# Shaping a minibinder against a lipocalin-family protein

Our target was a lipocalin/cytosolic fatty-acid binding domain-containing protein from Cytophagales. The site was a set of strands and loops carrying both aromatic and charged side chains, and the binder was a 70-residue, four-helix protein.

Target sequence: MIYLTKEEKAKFEVVSHVDLNKYLGKWYEIAHLPFKFEDGCSNITATYTLNNNGSISVLNERMKDGKTKQATGKAKVVDKNSGAKLKVTFFWPFYGDYWIIKLDENYSYSVVGTPNRKFLWILSRTKQIDSELNSELIEFAKSKGFNVDNLIKTSHN

Starting binder: MSEIAKKLIEQLDKFVKDKEKAEELKKLVKEAAKAMGDDDFGYIVLIQFYEYLKEMYNEEVADKVFKNIQ

Every structure and every change in binding was predicted by computation, and none was confirmed by measurement. Each candidate made substitutions in the binder and was compared with the parent sequence, the best design up to that point.

## 1. A32T + F49M + Y50H

Predicted binding was sharply reduced, and no reliable pose emerged. In the parent sequence, binder Ala32, Phe49 and Tyr50 had rested on target Phe91, Phe94 and Phe35, respectively. Disturbing all these aromatic contacts together may have been too much.

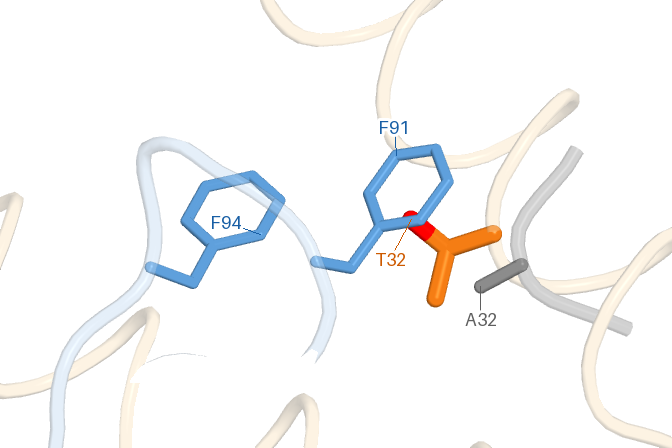
A32T beside target Phe91 and Phe94, with the old side chain gray, the new one orange and target residues blue. Each close-up shows one of several predicted models, with close polar atoms joined by dashes; the discussion ignores those that don't recur across predictions.

## 2. Y50Q + E51R

This pair reduced predicted binding. On helix 3, binder Arg51 traded a hydrogen bond to target Asn116 for one to Tyr95 and a salt bridge with Asp97. But binder Gln50 lost the tyrosine's contact with target Phe35, and the pose shifted. The new charge pairing apparently could not cover the losses.

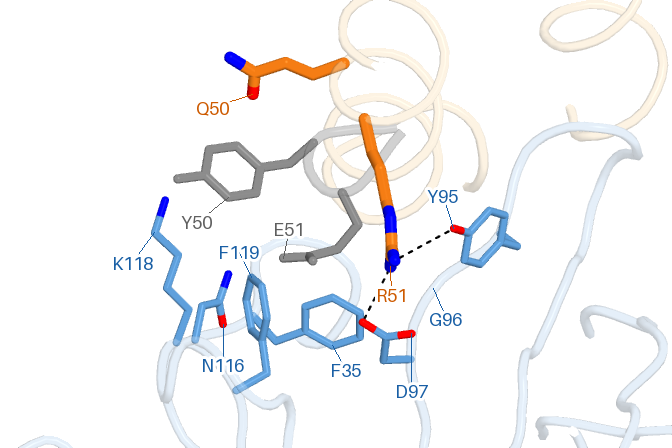
E51R and Y50Q with target Phe35, Tyr95, Asp97 and Asn116.

## 3. A32Y + F49S

Predicted binding was greatly reduced, leaving no trustworthy complex. A bulky tyrosine at binder position 32 may have crowded target Phe91, while serine at 49 removed the ring that had met target Phe94.

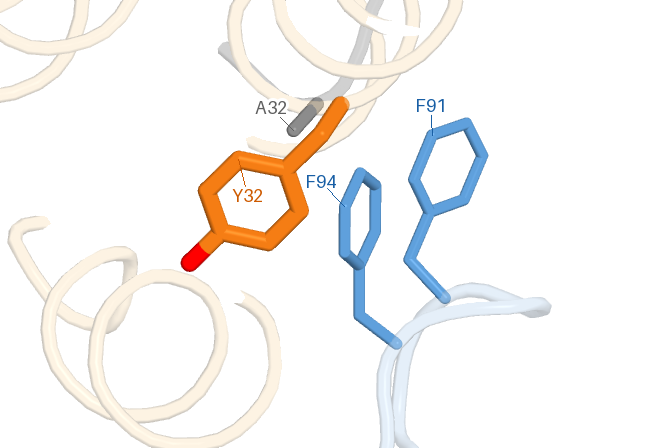
A32Y near target Phe91 and Phe94.

## 4. A32Y + I47A

Here predicted binding was heavily reduced, again without a dependable pose. Binder Ile47 had touched target Phe35 and Phe119, a span alanine would struggle to cover. Since A32Y came along too, the cost of that truncation remained unknown.

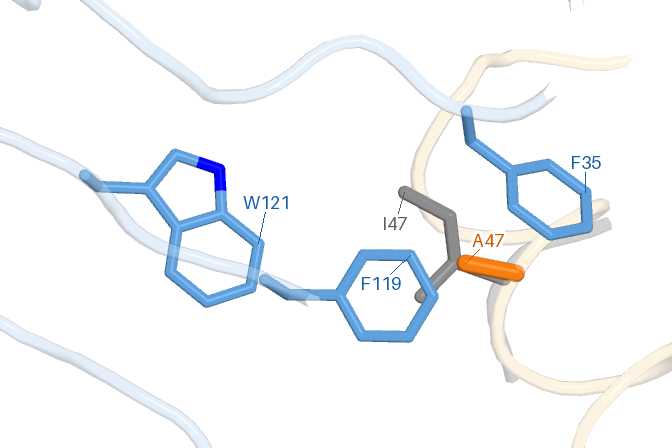
I47A with target Phe35, Phe119 and Trp121.

## 5. L28M + Q70H

The result was much reduced predicted binding and an uncertain placement. Binder Leu28, on helix 2, had lain against target Pro93 and Phe94, and the binder's terminal Gln70 against target Phe37. Neither substitution was drastic, and the old contacts offered no clear explanation.

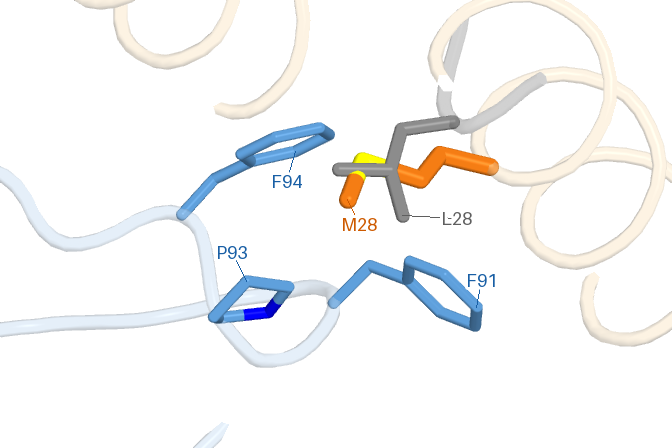
L28M near target Phe91, Pro93 and Phe94.

## 6. Y43V + I44L + E51Y

Predicted binding was severely reduced, with no convincing pose. Binder Tyr43 had lain along the target loop, hydrogen-bonding to the backbone of Phe35 and Phe37, which a valine side chain cannot do. Binder Ile44's fit against target Phe90 and binder Glu51's bond to target Asn116 were also at stake.

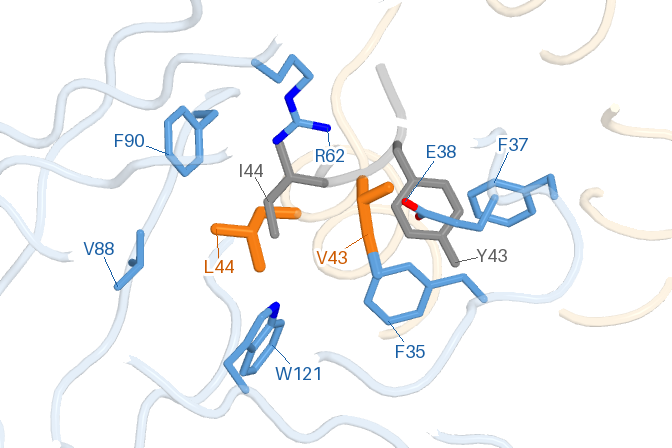
Y43V and I44L with target Phe35, Phe37, Arg62 and Phe90.

## 7. L46I + Y57V

These substitutions improved predicted binding, and the candidate became the parent sequence. Binder Ile46 kept target Phe37 but let go of Phe35, while position 57 made no lasting contact before or after.

The gains lay elsewhere. Binder Met36 reached target Phe91, binder Asp39 formed a salt bridge with target Lys69, and binder Tyr43 gave up its backbone hydrogen bonds and leaned on target Arg62. The benefit may therefore have come from repacking.

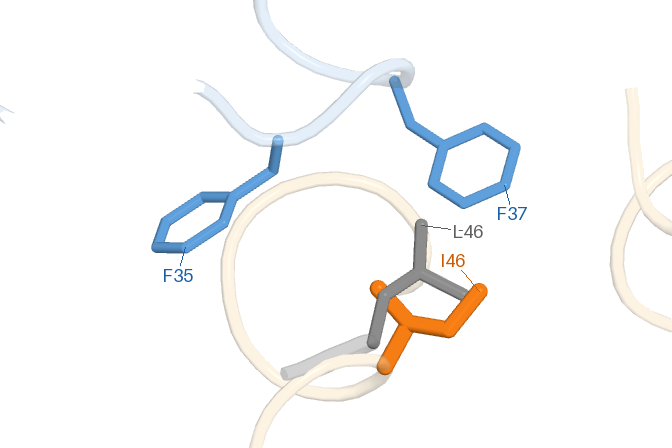
L46I beside target Phe35 and Phe37.

## 8. D40I + I47L + Q48Y

Predicted binding was strongly reduced. Binder Ile40 forfeited the aspartate's salt bridge to target Arg62, and binder Leu47 exchanged target Phe35 for Trp121. Binder Tyr48 spread across the target's aromatic loop but lost the glutamine's hydrogen bonds to the backbone of target Val88 and Phe90. Binder Val45 also lost target Phe91 and Phe94, suggesting that the added bulk displaced useful packing.

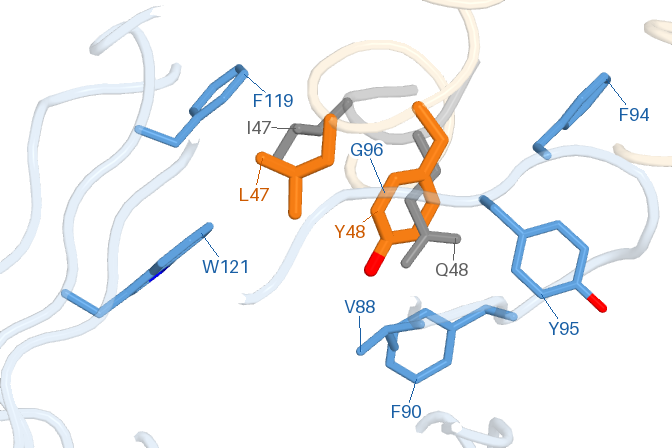
Q48Y and I47L with target Val88, Phe90, Phe94 and Trp121.

## 9. I47Y + Y52M

This candidate showed greatly reduced predicted binding. Binder Tyr47 reached target Gly96 and Trp121 and kept Phe119, but left Phe35. Binder Met52 held target Phe94 without the tyrosine's contact to Pro93. New contacts appeared elsewhere, but shape may have mattered more than added touching.

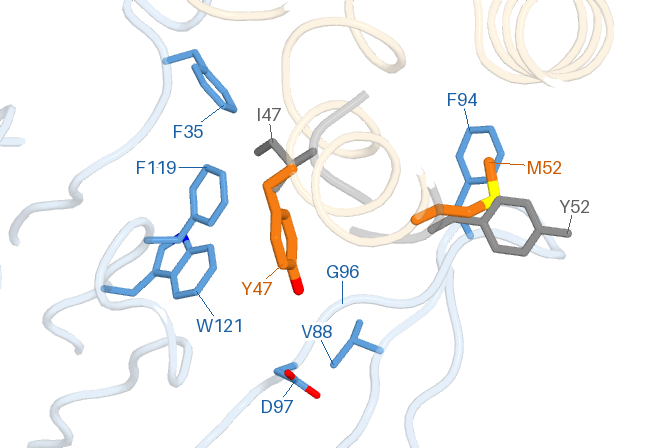
I47Y and Y52M with target Phe35, Phe94, Phe119 and Trp121.

## 10. Q48F + Y52M

Predicted binding was reduced by a wide margin, and the pose became unreliable. Phenylalanine could not supply binder Gln48's hydrogen bonds, and methionine removed the binder ring facing target Pro93 and Phe94. An aromatic residue at 48 had again fared poorly, though never on its own.

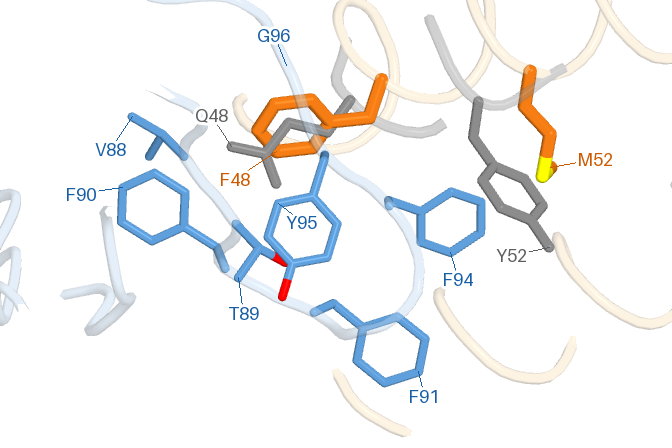
Q48F and Y52M with target Val88, Phe90, Phe94 and Tyr95.

## 11. E51Q + D63N

Predicted binding was essentially unchanged, so the parent sequence stayed. Binder Gln51 removed a negative charge close to target Asp97 but lost the hydrogen bond to Asn116. On helix 4, binder Asn63 gave up a salt bridge with target Lys118. Relief and loss may have cancelled.

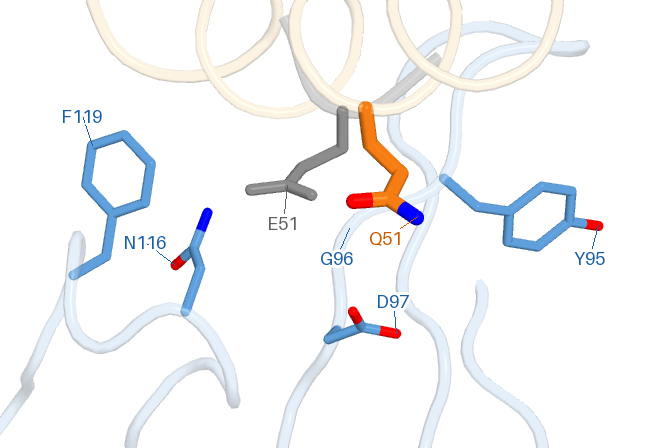
E51Q near target Tyr95, Asp97 and Asn116.

## 12. I4L + E31M + Q48G

Predicted binding was improved, and all three substitutions were carried forward. Binder Leu4 still met target Phe37, and binder Met31, like the glutamate, only grazed target Phe91. Binder Gly48 abandoned the glutamine's hydrogen bonds, showing that they were dispensable here. Binder Ile44 gained target Asn60 and binder Glu51 gained target Gly96, so perhaps helix 3 settled more comfortably.

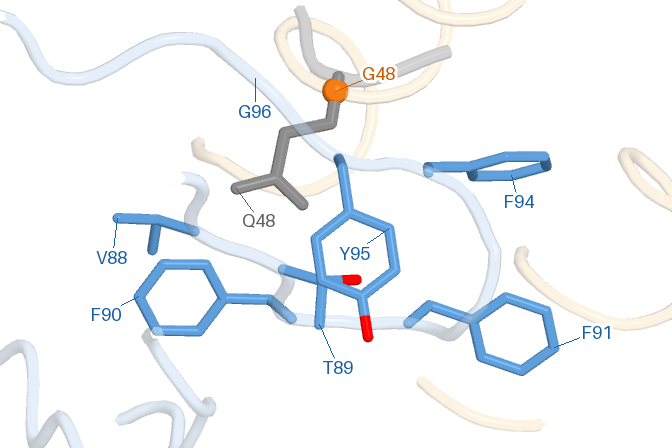
Q48G with target Val88, Phe90, Phe94 and Tyr95.

## 13. M31Q + I44F + Y50F

A large reduction in predicted binding followed. Binder Phe44 moved from target Asn60 and Phe90 to Phe91 and Phe94, binder Phe50 kept target Lys118 but lost Phe119, and binder Gln31 made no stable contact. The pose shifted, breaking the salt bridge between binder Asp39 and target Lys69, although Arg62 replaced that partner. The ring at 44 may have been too large for the isoleucine's place.

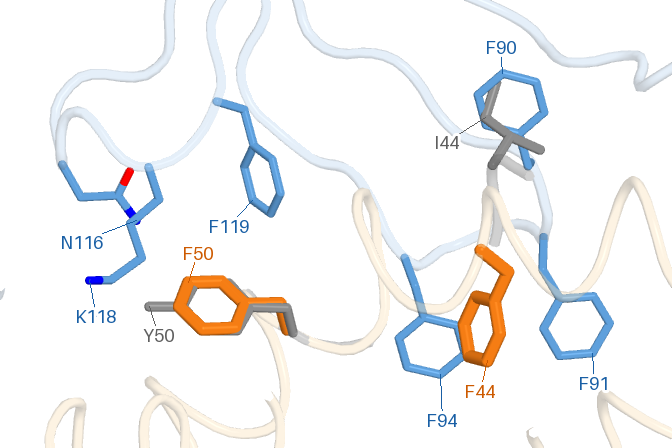
I44F and Y50F with target Phe90, Phe91, Lys118 and Phe119, the old binder overlaid on the new pose.

## 14. I44K + E55S

This pair left predicted binding far reduced. Binder Lys44 kept target Phe90 and swapped Asn60 for Ala71, but brought a charge into a largely hydrophobic spot, probably at a cost. Binder Ser55 lost the salt bridge to target Lys87, and binder Val45 slipped off target Phe91.

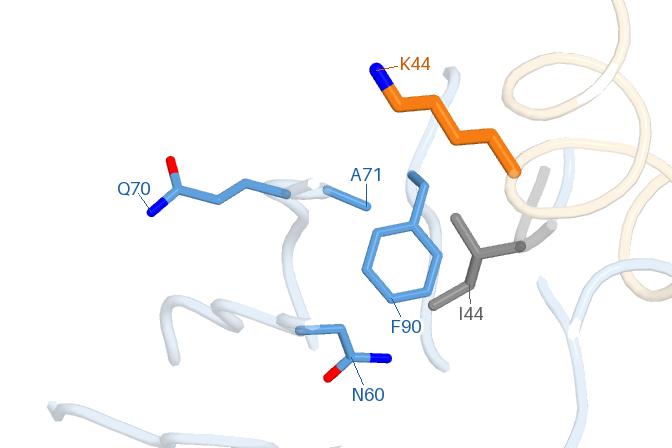
I44K with target Asn60, Ala71 and Phe90.

## 15. L4F + L28M + M31I

Predicted binding was sharply reduced. Yet all three binder positions kept their target partners: Phe37 for position 4, Pro93 and Phe94 for 28, and a glancing touch of Phe91 for 31. Binder Tyr43, Ile44 and Tyr50 each lost a contact, but the size of the drop was hard to explain. L28M had now appeared twice in much poorer candidates.

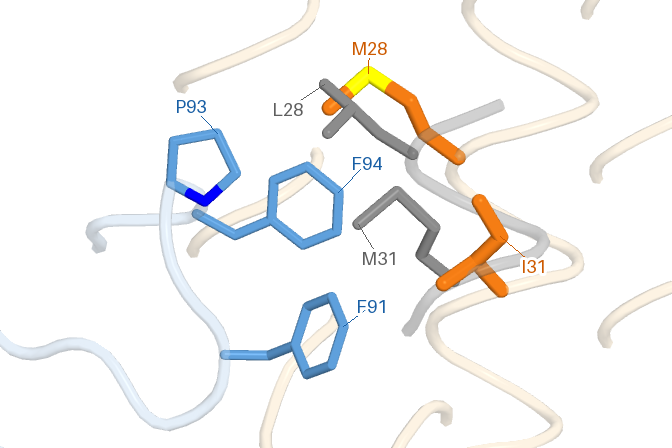
L28M and M31I beside target Phe91, Pro93 and Phe94.

## 16. D40N + G48R

Together these improved predicted binding, giving a new parent sequence. Binder Asn40 replaced the salt bridge to target Arg62 with a hydrogen bond, added another to the backbone of target Gln70, and touched Ala71. Where glycine had made only light contact, binder Arg48 lay against target Phe90, Phe94 and Tyr95. Arginine's flexible chain and flat, charged tip generally suit aromatic surfaces, although either substitution could have driven the gain.

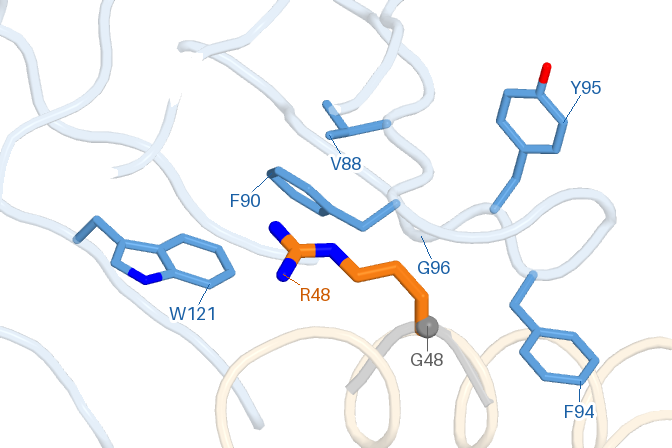
G48R with target Phe90, Phe94 and Tyr95.

## 17. I44A + R48G + I69V

Predicted binding was reduced, and the parent sequence was retained. Binder Ala44 and Gly48 only brushed the aromatic loop around target Phe90 and Phe94, while binder position 69 remained marginal. The pose shifted, and binder Leu4 and Leu28 lost target Phe37 and Pro93, respectively. Shrinking both helix 3 residues probably left too little to seat the binder.

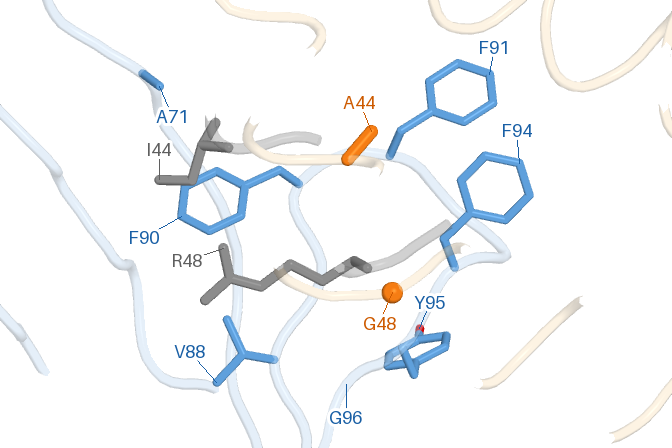
R48G and I44A with target Phe90, Phe91, Phe94 and Tyr95.

## What this target wanted

Candidate 16 was the best design, with a confidently modelled interface and predicted binding greatly improved over the start. It carried I4L + E31M + D40N + L46I + Q48R + Y57V.

Final binder: MSELAKKLIEQLDKFVKDKEKAEELKKLVKMAAKAMGDDNFGYIVIIRFYEYLKEMVNEEVADKVFKNIQ

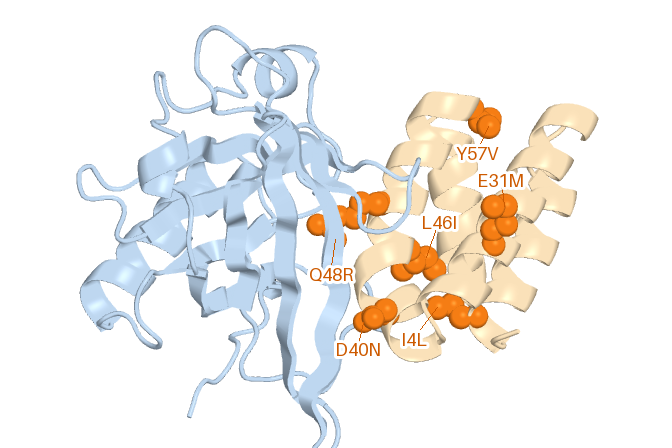
The final complex, with the target pale blue, the binder pale orange and side chains that differ from the start as orange spheres.

The predictions favored a binder whose helix 3 packed between two aromatic patches. Against target Phe90, Phe91, Pro93 and Phe94, they favored medium-sized aliphatic residues at binder positions 28, 44 and 45, a small alanine at 32, and rings at 49 and 52. Binder position 48 tolerated glycine and held arginine in the best design. Against target Phe35, Phe37 and Phe119, they favored binder Ile46, Ile47 and Tyr50, supported by Leu4 and Phe66.

Around that core, the favored design paired binder Asp39 with target Lys69, binder Asn40 and Tyr43 with target Arg62, and binder Asp63 with target Lys118.

The predictions disfavored candidates with larger residues at binder position 32, rings at 44, 47 or 48, lysine or alanine at 44, methionine at 28 or 52, or replacements for Phe49 and Tyr50. Because substitutions always came in groups, these were patterns across candidates, and no single position was tested alone.